Client: What is the target, and where is its site?

Consultant: It is an HPt domain-containing protein from Desulfobulbales, possibly just one domain of it. The site is mostly helical, with a short stretch of loop. All structures and outcomes here are computed, and none is measured.

Client: The target sequence is: MSARQLSDRIRLFLCEQFQLTPDQVAEMMPNFIATLSVHMENLERSLAADDPLVIGKAGHTIKGALLNLGLTDYAELAYAIEKMGKGGDRSADYKALVANLRRLITPLIG

The starting nanobody, numbered sequentially along its chain, is: QVQLVESGGGLVQAGGSLRLSCAASGSIKNAKMVGWYRQAPGKERELVAAIFPMFGAIYYADSVKGRFTISRDNAKNTVYLQMNSLKPEDTAVYYCAAYFASGGSSYWGQGTQVTVSS

A model of the two together, with the target as the first chain:
């Protein structure tokens, strides 16, 4: 999905979900994108801990941001990371899961 | 399930102040957004002020910037709207709302009337 397609999807969702005008959304959008980028970076850094609980907590945080932007399909990917991580699953390929999420949201956050 | 009850509305002269309170029946600590909306007669409901904790952001509509302040007290499960320098165009029913994660659930109060006379 292109950067424009992702941005338009988010704008429509915010207007409808929070009863916002397009101008209000435009004012908020740069902060929301920057925050999502920080959460993606934190999730990637969590891989260095070699601790599923740390990874799962970082997954929880980015899941919340994705849901608040109406990106429910991407939030499901973050939820899988959260669930496996908080469940202590050491057999999961967290590096691959995190890399896939990065790839999918890169058009939006750079 | 959370119930929200607004209070603090009333009649005030232009230039006056009011503080609205929104008491929640349960915890609002994990709300993804808490905010105040208003609806004047014959107009659409509009967002006045909001806290988006996940994004580290507080939003104010241009019409109220510098005059209104939103805050919350998680220990008291309460959201506040301090309204200073009130104008007749601020006359409306004011509603508080809280949005929780997962499924987009939102909870709304019944509203409190604010009337600003000239």
């Amino acid at each position: 999905m292109s950067a424009r397609q992702l941005s338009d999807r988010i704008r429509l969702f915010l207007c409808e979900q929070f009863q916002l005008t397009p101008d209000q959304v435009a004012e908020m959008m740069p902060n929301f994108i920057a925050t999502l980028s920080v959460h993606m970076e934190n999730l990637e850094r969590s891989l260095a801990a070699d601790d599923p609980l740390v990874i799962g907590k970082a997954g929880h945080t980015i899941k919340g941001a994705l849901l608040n932007l109406g990106l429910t399909d991407y939030a499901e990917l973050a939820y899988a990371i959260e669930k496996m991580g908080k469940g202590g699953d050491r057999s999961a390929d967290y590096k691959a899961l995190v890399a896939n999420l990065r790839r999918l949201i890169t058009p939006l956050i750079g | 399930q959370v119930q929200l009850v607004e209070s603090g509305g009333g009649l005030v002269q232009a230039g006056g102040s009011l503080r609205l309170s929104c008491a929640a029946s349960g915890s609002i600590k994990n709300a993804k957004m808490v905010g105040w909306y208003r609806q004047a007669p014959g107009k659409e409901r509009e967002l006045v002020a909001a806290i988006f904790p996940m994004f580290g952001a507080i939003y104010y509509a241009d019409s109220v910037k510098g005059r209104f302040t939103i805050s919350r007290d998680n220990a008291k499960n309460t959201v506040y709207l301090q309204m200073n320098s009130l104008k007749p165009e601020d006359t409306a029913v004011y509603y508080c709302a809280a949005y929780f994660a997962s499924g987009g659930s939102s909870y709304w109060g019944q509203g409190t009337q604010v009337t600003v006379s000239s």

What does Phe55Tyr, in CDR2, do to the strength of the complex?

Consultant: It weakens it, by prediction. The binder's Phe55 rests against target Phe32, Thr35, Asn68 and Leu69, and the mutant cannot be placed reliably. The added hydroxyl may suit that partly greasy pocket poorly.

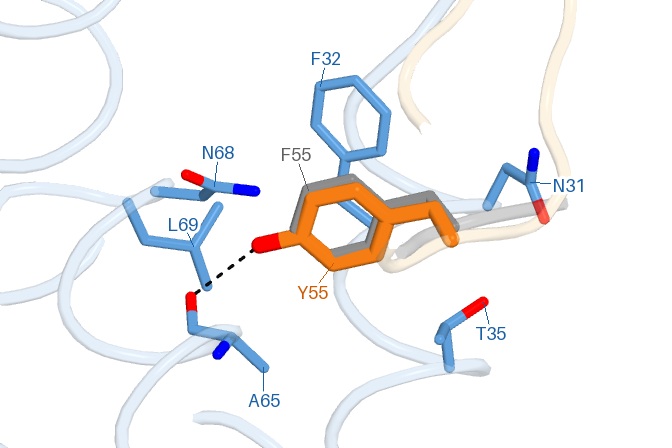
Phe55Tyr near target Phe32, Thr35, Asn68 and Leu69, with the old side chain gray, the new one orange and target residues blue. Throughout, dashed lines are the polar contacts of just the one model drawn; some don't hold up in repeat predictions, and the text doesn't count them.

Client: Do Met54Leu and Phe55Gln together bring stronger binding than the parent sequence?

Consultant: No, predicted binding weakens sharply. The binder's Met54 lies on target Gly64 and Ala65, beside the Phe55 pocket. The mutant's pose is uncertain, and neither edit can be blamed separately.

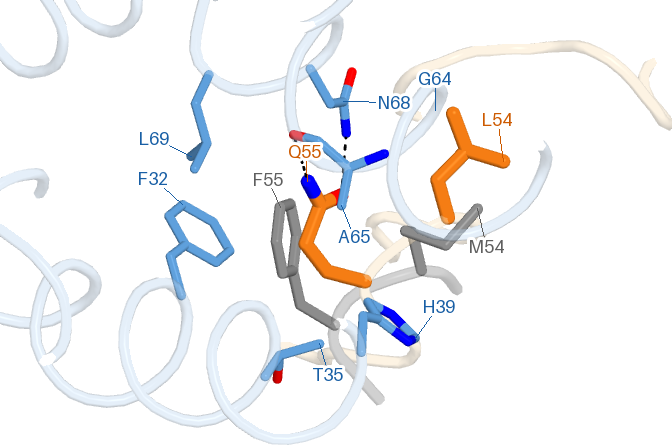
Met54Leu and Phe55Gln near target Phe32, Gly64, Ala65 and Asn68.

Client: Does Phe55Ser make this a weaker binder?

Consultant: Yes, much weaker in the prediction, with no dependable pose. Small, polar serine probably leaves empty the space between target Phe32 and Leu69.

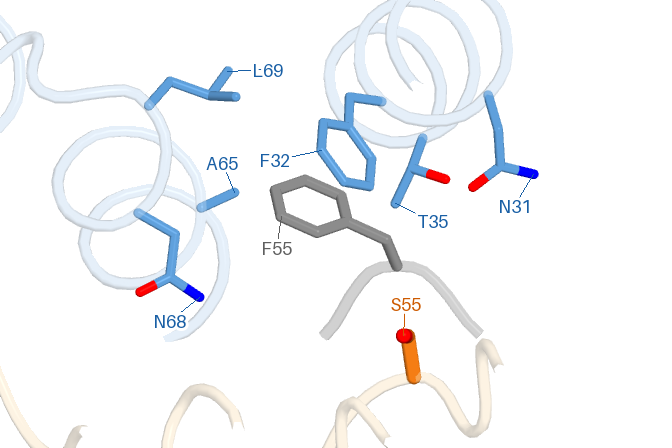
Phe55Ser, laid onto the earlier design's pose, near target Phe32, Thr35 and Leu69.

Client: Does Tyr99Ile, in CDR3, leave binding unchanged?

Consultant: Yes, essentially unchanged as modelled. Tyrosine touches target Gln17 and Phe18, while isoleucine keeps only Phe18. Other contacts shift, with binder Ser102 reaching target Phe13. The ring seems dispensable, but the edit is not kept.

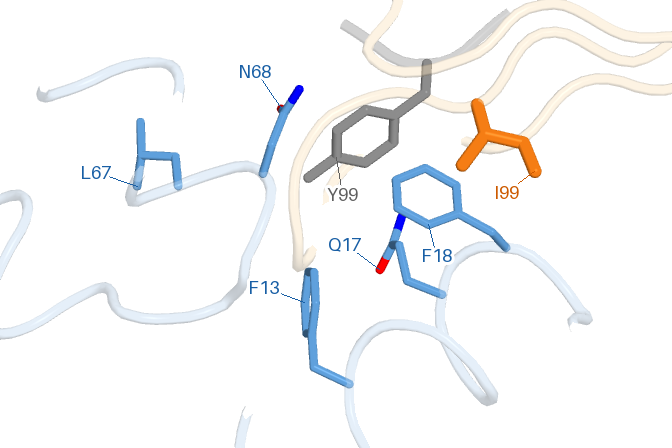
Tyr99Ile near target Phe13, Gln17 and Phe18.

Client: What do Lys32Asn, in CDR1, and Phe55Val do to the complex?

Consultant: Nothing notable to its predicted strength, so the parent sequence stays. Binder residue 32 goes from packing against target Asn68 to hydrogen bonding with it. Valine retains target Phe32, Thr35 and Asn68 but loses Leu69. One edit may offset the other.

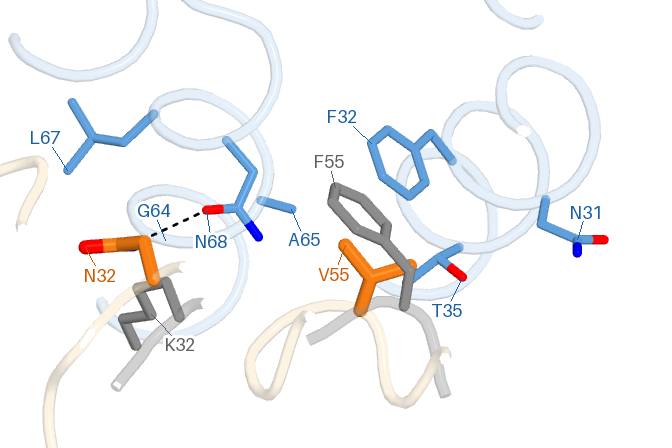
Lys32Asn and Phe55Val near target Phe32, Thr35 and Asn68.

Client: Does Phe55Lys strengthen binding?

Consultant: No, computed binding falls steeply, and the pose is unresolved. Burying a charge beside target Phe32 and Leu69 is likely to be costly.

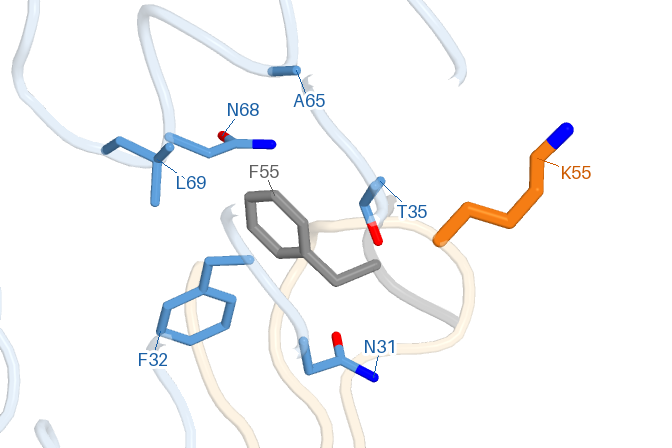
Phe55Lys near target Phe32, Asn68 and Leu69.

Client: Do Lys32Thr and Phe52Val make a weaker binder?

Consultant: Yes, it is predicted to be weaker. Threonine adds contact with target Phe18 and a hydrogen bond to Asn68. In CDR2, however, Phe52 spans target Phe18, Met28 and Phe32, whereas valine only grazes the last two. Lost hydrophobic packing is a plausible cause, though the edits are not separated.

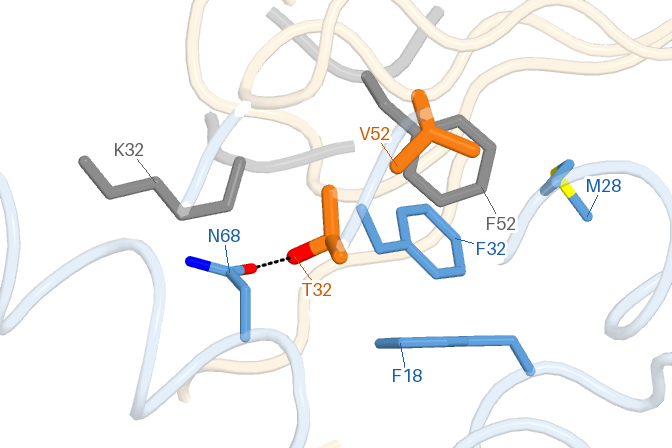
Lys32Thr and Phe52Val near target Phe18, Met28, Phe32 and Asn68.

Client: Does Ala101Leu leave binding unchanged?

Consultant: No, predicted binding goes up. This CDR3 alanine makes no lasting contact, while leucine reaches target Leu67 and Asn68, probably burying more surface. The mutant becomes the parent sequence.

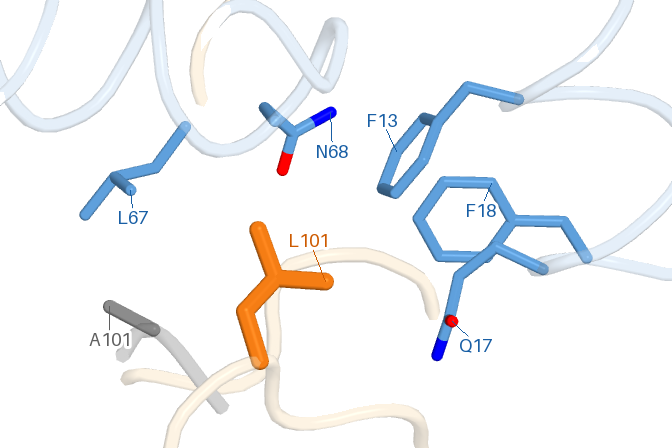
Ala101Leu near target Leu67 and Asn68.

Client: What does Met54Trp do to the complex?

Consultant: It weakens it in the model. Tryptophan keeps target Gly64 but trades Ala65 for Asn68, and binder framework residues Leu47 and Trp108 lose target Leu20 and Gln19. The rigid ring may shift the binder where flexible methionine fits.

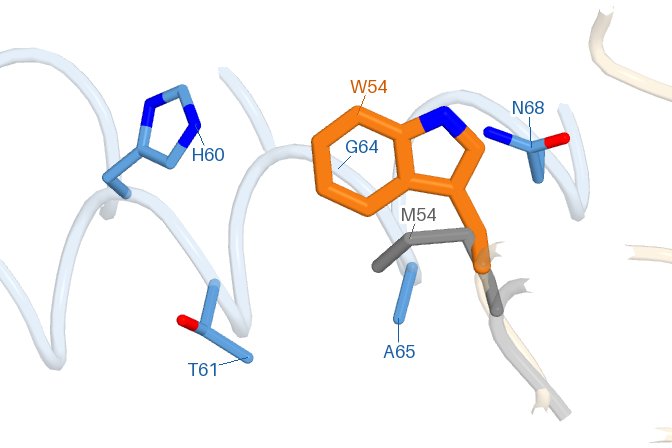
Met54Trp near target Gly64, Ala65 and Asn68.

Client: Does Phe55Thr give stronger binding?

Consultant: No, far weaker binding is expected. Phenylalanine now also touches target Ala65, while the mutant has no trustworthy pose. Threonine is probably too small and polar for the pocket.

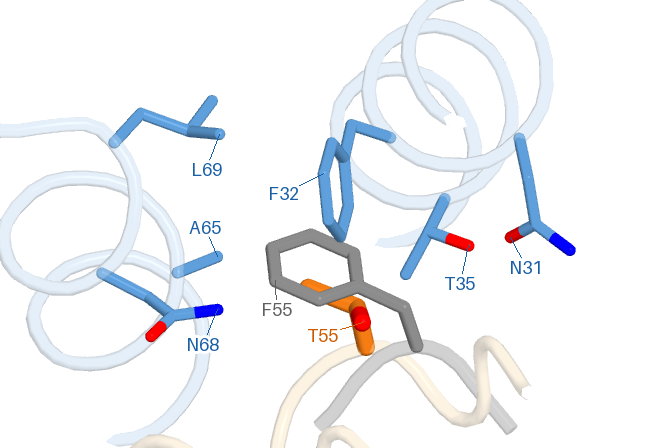
Phe55Thr near target Phe32, Ala65 and Leu69.

Client: Do Ile58Asp and Tyr99Asp make a weaker binder?

Consultant: No, a stronger one by prediction, and both edits enter the parent sequence. Position 58, in CDR2, has no stable contact before or after. Asp99 stays against target Phe18 and hydrogen bonds to Gln17, which tyrosine merely touches. Binder Lys32, Arg45 and Met54 gain hydrogen bonds, while Tyr59 loses its bond to target Gln24. Pairing a carboxylate with an amide may help, but neither edit earns the credit alone.

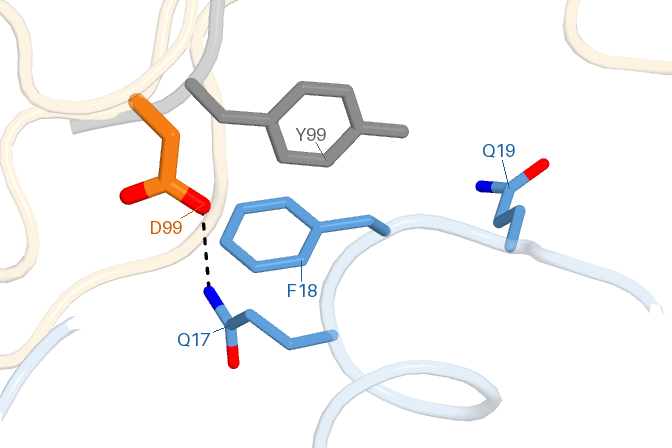
Tyr99Asp near target Gln17, Phe18 and Gln19.

Client: Does Ala57Phe leave binding unchanged?

Consultant: Yes, about the same as computed, and it is not kept. This CDR2 alanine brushes target Asn31, while phenylalanine covers Met28, Asn31 and Phe32. The binder's Phe55 loses a backbone hydrogen bond to target Asn31, perhaps cancelling the gain.

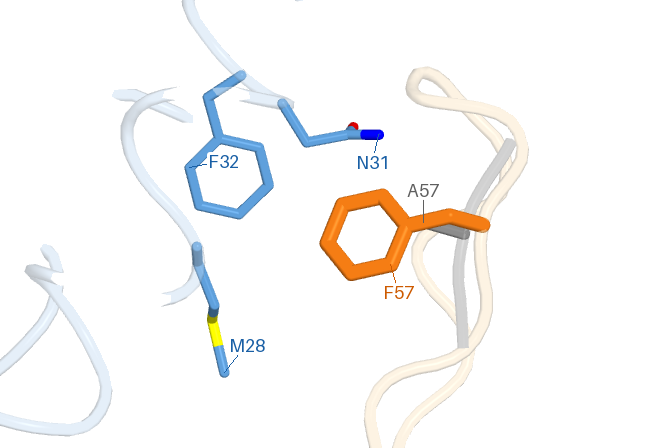
Ala57Phe near target Met28, Asn31 and Phe32.

Client: What does Tyr59Leu do to the complex?

Consultant: It strengthens it, by prediction, and joins the parent sequence. This CDR2 tyrosine lies against target Met28 and Phe32 and hydrogen bonds to Asn31. Leucine instead nestles against target Leu20, Gln24 and Met28. A better hydrophobic fit may outweigh the hydrogen bonds lost here and nearby.

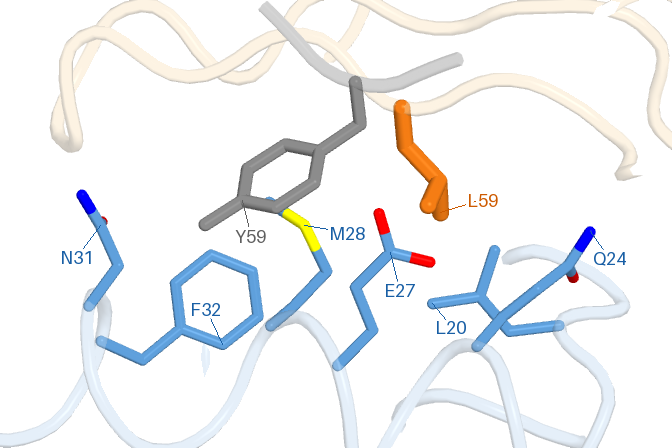
Tyr59Leu near target Leu20, Gln24, Met28 and Asn31.

Client: Do Ala31Ile and Phe55Leu bring stronger binding?

Consultant: No, modelled binding drops greatly. Binder position 31, in CDR1, has no persistent contact either way. Leucine keeps target Phe32, Ala65, Asn68 and Leu69, and swaps packing on Thr35 for a backbone hydrogen bond. These contacts do not explain so large a loss, and either edit could contribute.

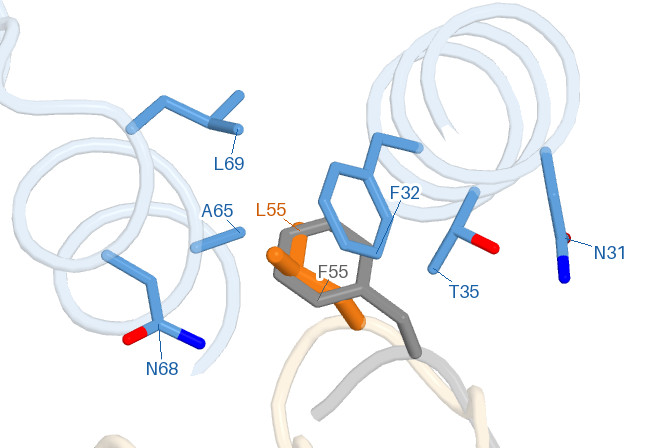
Phe55Leu near target Phe32, Thr35, Asn68 and Leu69.

Client: Do Phe55Asn and Leu101Val make a weaker binder?

Consultant: Yes, weaker in the prediction. Asparagine loses target Leu69, though it hydrogen bonds with Thr35, Ala65 and Asn68. Binder residue 101 leaves target Gln17, Phe18 and Asn68 for His60 and Lys63. Either change could matter.

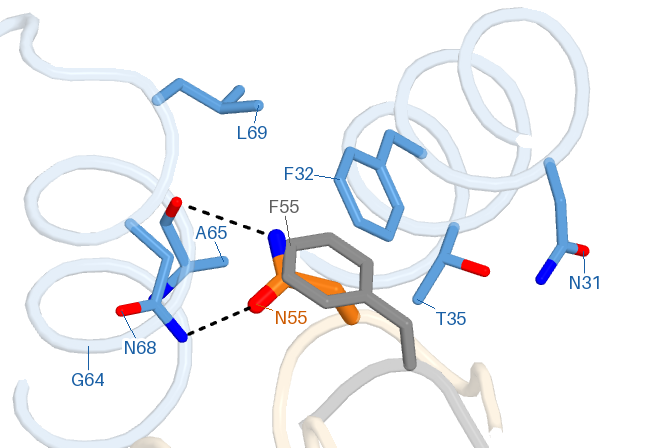
Phe55Asn near target Phe32, Thr35, Ala65 and Asn68.

Client: Does Phe55Gln alone leave binding unchanged?

Consultant: No, predicted binding goes far down. Of the ring's packing partners, only target Phe32 remains. Hydrogen bonds to target Thr35 and the Ala65 backbone apparently cannot compensate.

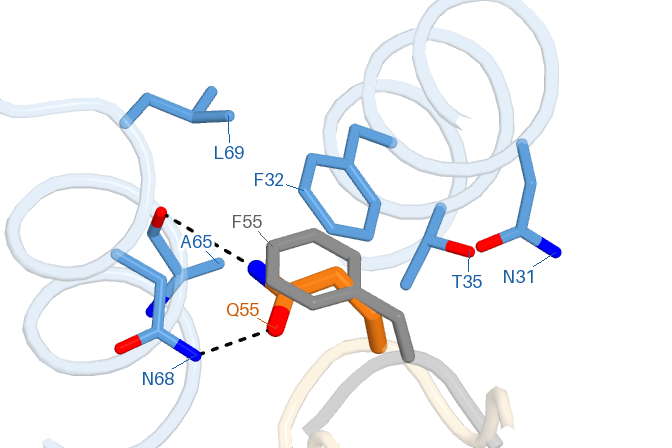
Phe55Gln near target Phe32, Thr35 and Ala65.

Client: What does Phe55Asn alone do to the complex?

Consultant: It weakens the modelled complex, even with Leu101 intact. Asparagine again touches target Phe32 and Ala65, makes the same hydrogen bonds and misses Leu69. Its bond to target Asn68 may explain why it suffers less than glutamine.

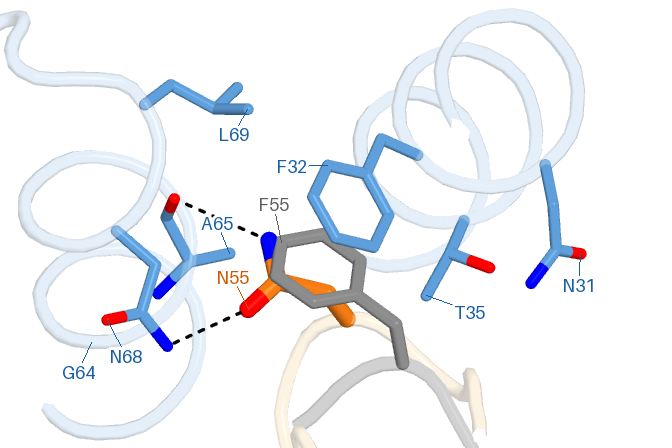
Phe55Asn near target Phe32, Ala65, Asn68 and Leu69.

Client: Which design is best overall?

Consultant: The one carrying Ile58Asp, Tyr59Leu, Tyr99Asp and Ala101Leu, predicted to bind far better than the start, with a confidently modelled interface. Its sequence is: QVQLVESGGGLVQAGGSLRLSCAASGSIKNAKMVGWYRQAPGKERELVAAIFPMFGADLYADSVKGRFTISRDNAKNTVYLQMNSLKPEDTAVYYCAADFLSGGSSYWGQGTQVTVSS

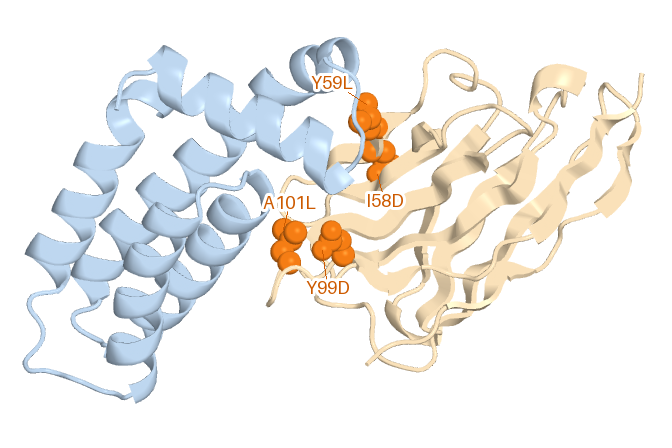
The whole final complex, with the target pale blue, the binder pale orange and side chains that differ from the start as orange spheres.

Client: What does this target want from a binder?

Consultant: The predictions favor phenylalanine at binder position 55, filling the pocket of target Phe32, Thr35, Ala65, Asn68 and Leu69. Only valine, paired with Lys32Asn, holds level there. They favor keeping Phe52 against target Phe18 and Phe32, and flexible Met54 against Gly64.

Leucine suits binder position 59, by target Leu20 and Met28, and position 101, by target Gln17, Phe18 and Asn68. Asp99, facing target Gln17, is favored in company with Asp58. The binder's Met33, Tyr37 and Leu47 support the interface around target Phe18 and Leu20.

The predictions argue against polar or charged side chains at binder position 55, tryptophan at 54 and, less certainly, a small residue at 52. Extra bulk at 57 brings no predicted gain.